# Exploring a minibinder for a Thermoactinomyces helix-turn-helix protein

The target is a helix-turn-helix domain containing protein from Thermoactinomyces.

Target sequence: MSAQTKKRNRRGRPPVDEPNYIACIDWDFGWKHPRDFQELLKAWEDGLAVEDIARALGRPLGEVVVYIMDQWEKGNLPDRPNGLWGRRKRA

Starting binder: SPEEELVRLLEAAHDRLRRLRAEGVSEDSEEFQRADRRYEFPAVALVNFNPESPRKYPRLFSQ

All structures and binding outcomes here are computed, with no experiments behind them.

## E5R

The starting binder is our baseline. Its E5, in helix 1, rests against the target's I25 and W27, and arginine reverses its charge. Predicted binding is weaker, so the baseline stays. The variant cannot be placed reliably on the target, leaving both charge and length as possible causes.

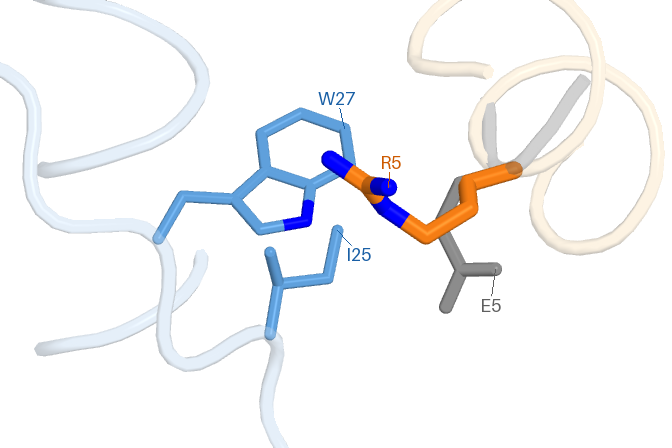
E5R overlaid on the baseline pose near I25 and W27, with the old side chain gray, the new one orange and target residues blue. These views use one predicted model apiece and draw its polar contacts as dashes; the text counts only contacts that most of the models share.

## E5A

Alanine trims the same glutamate to a methyl group. This is expected to reduce affinity. No dependable pose emerges, but alanine may be too short to reach the target's I25 and W27.

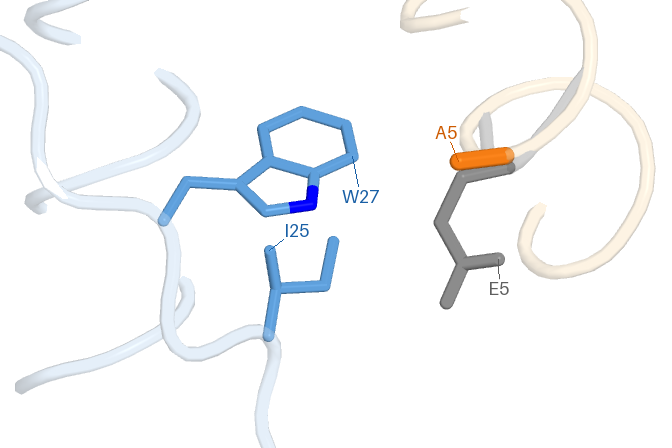
E5A on the baseline pose, beside target I25 and W27.

## L6S and E40I

The binder's L6 touches target W27, while its E40 contacts target L84 and hydrogen-bonds to W85. With serine and isoleucine in their places, predicted binding weakens and the pose is uncertain. Serine offers less nonpolar surface and isoleucine's side chain cannot hydrogen-bond, so either could contribute.

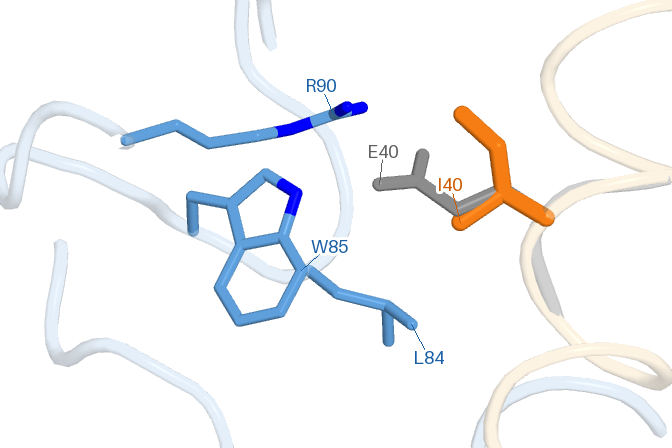
E40I on the baseline pose, near target L84, W85 and R90.

## L9T

Threonine replaces the binder's L9, which lies against target I22, I25 and M69. Expected affinity drops. There is no trustworthy pose to inspect, though a short, beta-branched side chain may both lose reach and suit the helix less well.

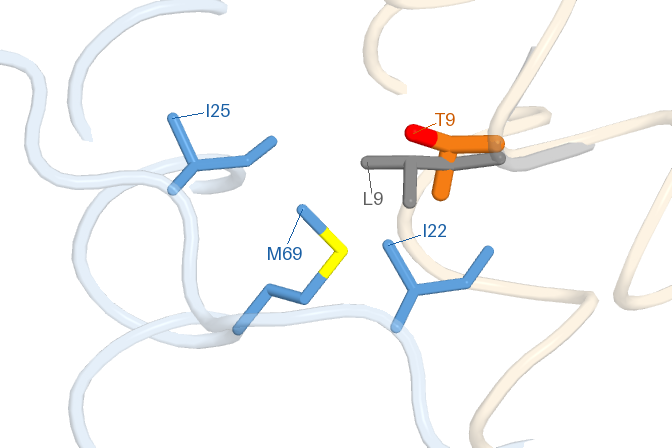
L9T overlaid on the baseline, with target I22, I25 and M69.

## L6Y

The binder's L6, next to target W27, becomes tyrosine. Predicted binding is weaker, with no clear placement. Aromatic rings can stack on tryptophan, but this one may not fit the available space.

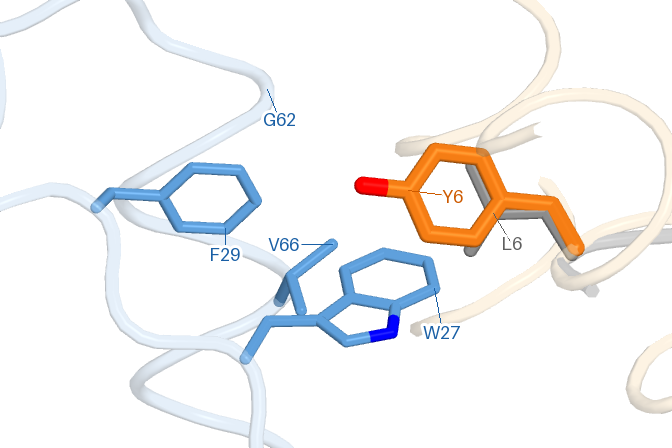
L6Y on the baseline pose, among target W27, F29, G62 and V66.

## E5F and P42W

This variant puts aromatics at binder E5, which touches target I25 and W27, and at P42, which meets target M69 from helix 2. The pair is expected to reduce affinity. Crowding is plausible, but the pose is unresolved and the two effects cannot be separated.

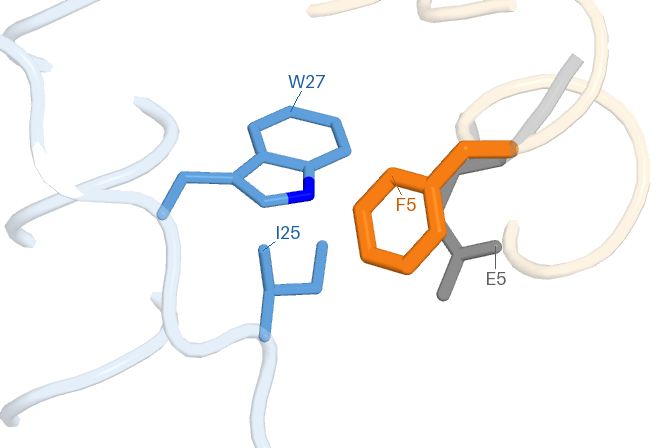
E5F from the paired variant, overlaid on the baseline near target I25 and W27.

## P42M

Flexible methionine replaces the binder's P42 against target M69. Modelled binding weakens, and the new contacts are unknown. Proline restricts the backbone, so it may give helix 2 a shape that methionine does not maintain.

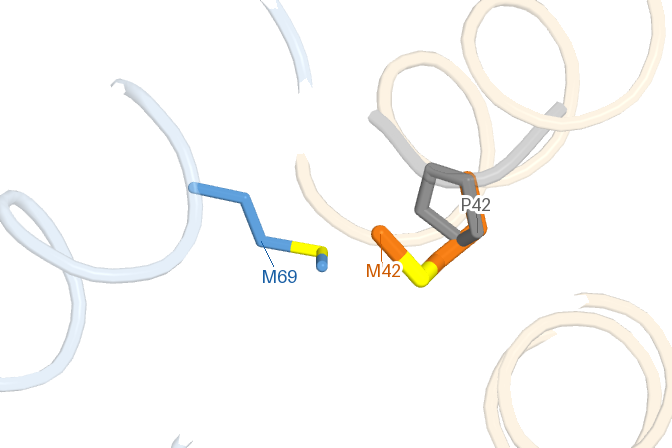
P42M on the baseline pose, next to target M69.

## A45F

The binder's small A45, which sits against target V65, grows into phenylalanine. Predicted affinity falls. The complex cannot be modelled with confidence, but helix 2 probably passes too close to the target here to admit a ring.

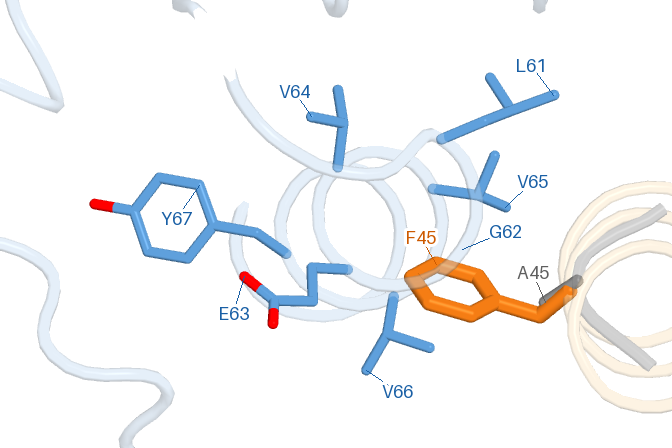
A45F overlaid on the baseline, along target residues L61 to Y67.

## P42F

Phenylalanine takes the place of binder P42, facing target M69. Binding is predicted to be weaker, with no reliable pose. Methionine often pairs well with aromatics, so the result suggests that proline's compactness or backbone shape matters more.

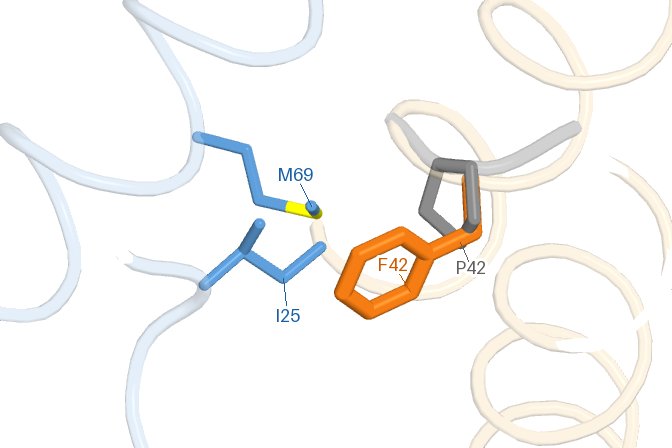
P42F on the baseline pose, with target I25 and M69.

## E40K and N48Q

Lysine reverses the charge of binder E40, beside target L84 and W85. Glutamine lengthens binder N48, which touches target L61 and hydrogen-bonds to the G62 backbone. Together they are expected to reduce affinity. The placement is uncertain, and disturbed hydrogen bonding at either site could be responsible.

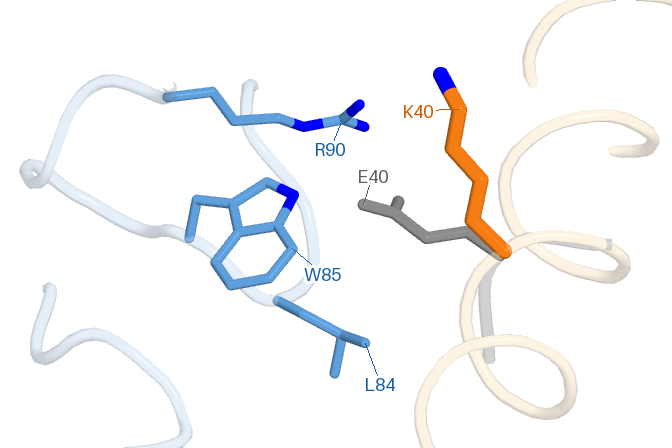
E40K overlaid on the baseline, near target L84, W85 and R90.

## R38P and E40G

Proline replaces binder R38, which leans on target W72 and forms a salt bridge with E73. Glycine replaces binder E40, the partner of target L84 and W85. Predicted binding is weaker. No firm pose results, but the changes remove two contacting side chains and may also destabilize helix 2.

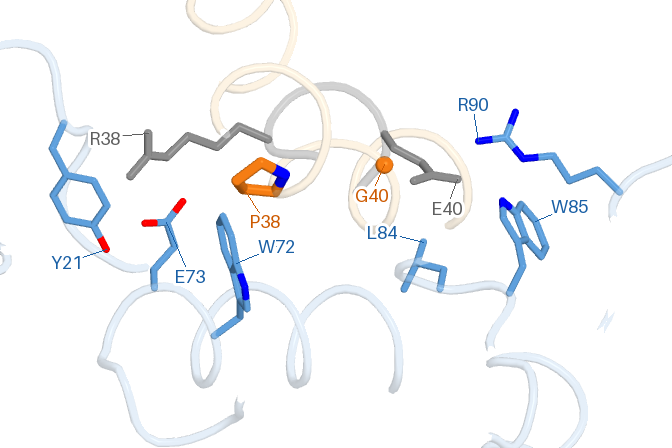
R38P and E40G on the baseline pose, with target W72, E73, L84 and W85.

## E5F

Here phenylalanine replaces binder E5 on its own, beside target I25 and W27. Expected affinity declines, again without a dependable pose. Glutamate outperforms a positive, a small and an aromatic residue, a preference its nonpolar contacts do not explain.

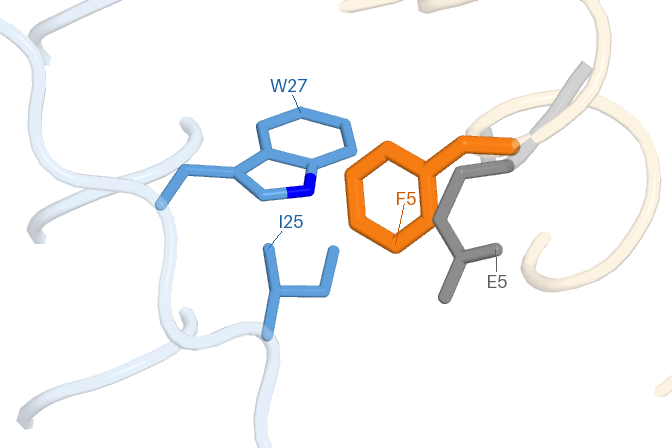
E5F alone on the baseline pose, beside target I25 and W27.

## L6P

The binder's L6, in contact with target W27, becomes proline. This is expected to reduce affinity, so the starting binder remains the baseline. The pose is unclear, but proline lacks a backbone amide hydrogen and may disrupt helix 1.

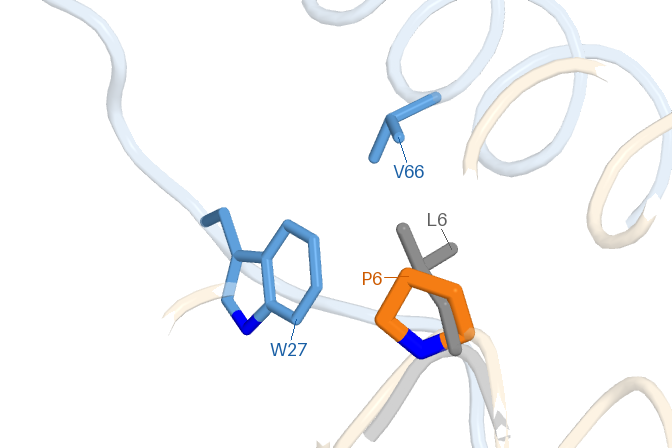
L6P overlaid on the baseline, near target W27 and V66.

## L9R

Arginine replaces binder L9 against the target's I22, I25 and M69. Predicted binding is stronger, and L9R joins the baseline. R9 keeps only the M69 contact, while binder R37 gains one with target G83. Arginine's long stem may cover M69 while its charged tip stays hydrated, though the contacts alone do not explain the gain.

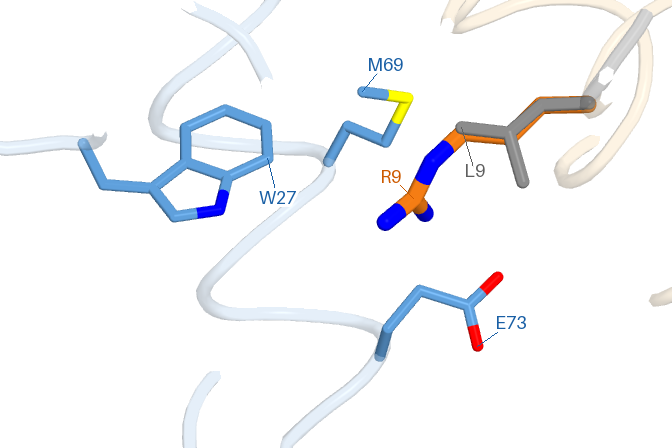
L9R with the old binder overlaid on the new pose, near target W27, M69 and E73.

## R34K and F41L

In this baseline, binder R34 touches target W72 and forms a salt bridge with D79, and binder F41 nestles among target I68, M69, W72 and L84. They become lysine and leucine. Predicted binding is far weaker, with no reliable placement. Lysine keeps the charge, which makes the lost ring a tempting explanation, but neither change is tested alone.

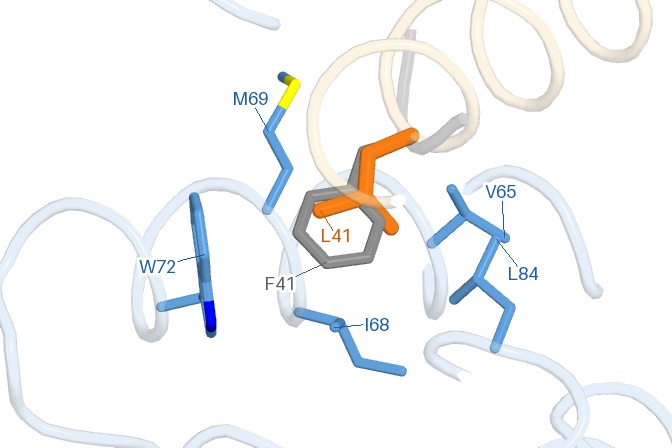
F41L on the baseline pose, among target V65, I68, M69, W72 and L84.

## P2M and F41Y

Methionine replaces binder P2, which only grazes target A23 and C24. Tyrosine adds a hydroxyl to binder F41, in its cluster of target I68, M69, W72 and L84. The pair is expected to enhance affinity, and both changes carry forward.

M2 reaches target W27 and V66, while Y41 contacts target M69, W72, G83 and L84. The benefit could come from new nonpolar packing by helix 1, the modified ring, or both.

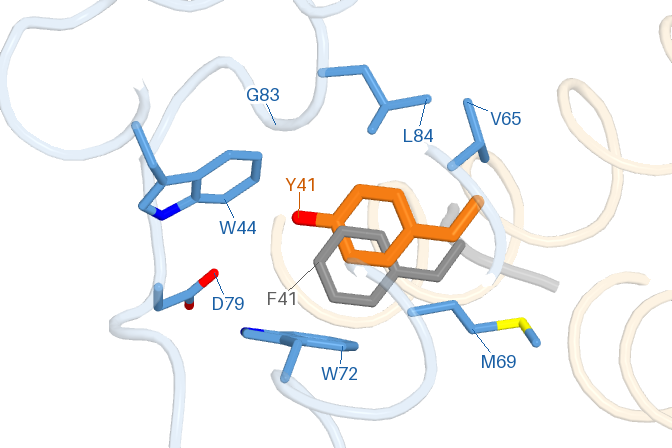
F41Y surrounded by target residues including M69, W72, G83 and L84.

## R9I

The binder's R9, resting on target M69, becomes isoleucine. Predicted affinity falls sharply, so arginine stays. I9 only brushes target N20 and M69. Binder L6 loses target M69 and binder Y41 loses target G83, although a like-charge approach between binder E30 and target D79 also disappears. As with threonine, a short, beta-branched residue seems poorly suited to this position.

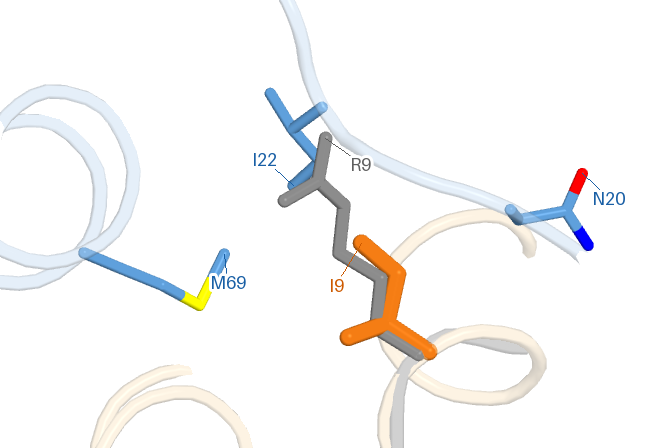
R9I with the old binder overlaid on the new pose, near target N20, I22 and M69.

## N48A

Alanine shortens binder N48, which now touches target L61 and G62 without its original hydrogen bond. Predicted binding strengthens, making this the baseline. A48 keeps the L61 contact, while binder Y41 loses target G83. Fewer contacts do not explain a gain, but removing an amide with no hydrogen-bond partner on the target may lower the cost of shedding water, and alanine favors helices.

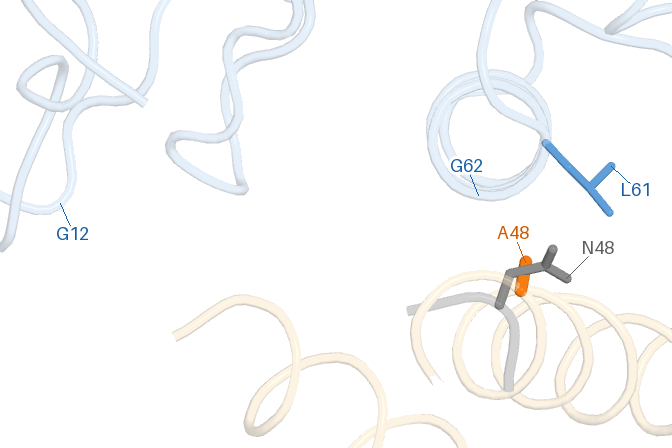
N48A beside target G12, L61 and G62.

## Y41V and A48Y

Valine replaces binder Y41 among target I68, M69, W72 and L84, while tyrosine replaces binder A48 beside target L61. The combination is expected to reduce affinity greatly, and neither change is kept.

V41 no longer reaches target I68, and Y48 touches target L61 and G62. Target E73 trades its salt bridge with binder R38 for one with R9. Binder R34 leaves target W72, and binder E40 loses its hydrogen bond to the target's L84 backbone. Less bulk at one site and more at the other may shift how helix 2 sits.

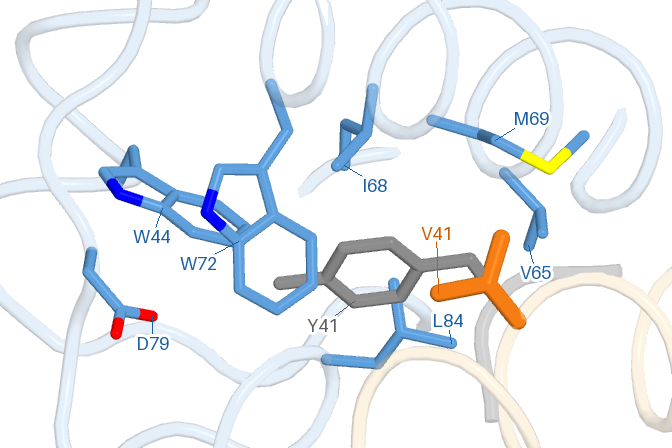
Y41V among target residues including I68, M69, W72 and L84.

## What this target wants from a binder

The best design carries P2M, L9R, F41Y and N48A. Its interface is modelled confidently, and its predicted binding is far stronger than the starting binder's.

Final binder: SMEEELVRRLEAAHDRLRRLRAEGVSEDSEEFQRADRRYEYPAVALVAFNPESPRKYPRLFSQ

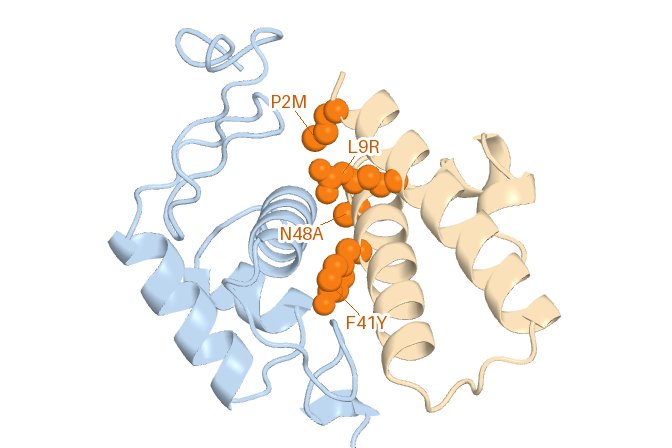
The final complex, with the target pale blue, the binder pale orange and side chains that differ from the start as orange spheres.

The predictions favor an aromatic ring at binder position 41, set among target I68, M69, W72 and L84, although that position only ever changes alongside another. Polar contacts surround it: binder R37 and R38 form salt bridges with target D79 and E73 and join R34 against target W72, while binder E40 hydrogen-bonds to the target's L84 backbone.

Further along helix 2, the models prefer compact residues, with P42, A45 and A48 meeting target M69, V65 and L61, respectively. Binder V44 and F49 add nonpolar contacts nearby. On helix 1, the favored design places M2 and E5 against target W27, L6 against target V66 and M69, and the long R9 against M69.

For stronger predicted binding, avoid bulky residues at binder positions 42 and 45, short beta-branched ones at 9, and tyrosine or proline at 6. Keep glutamate at 5, and be wary of giving up the ring at 41.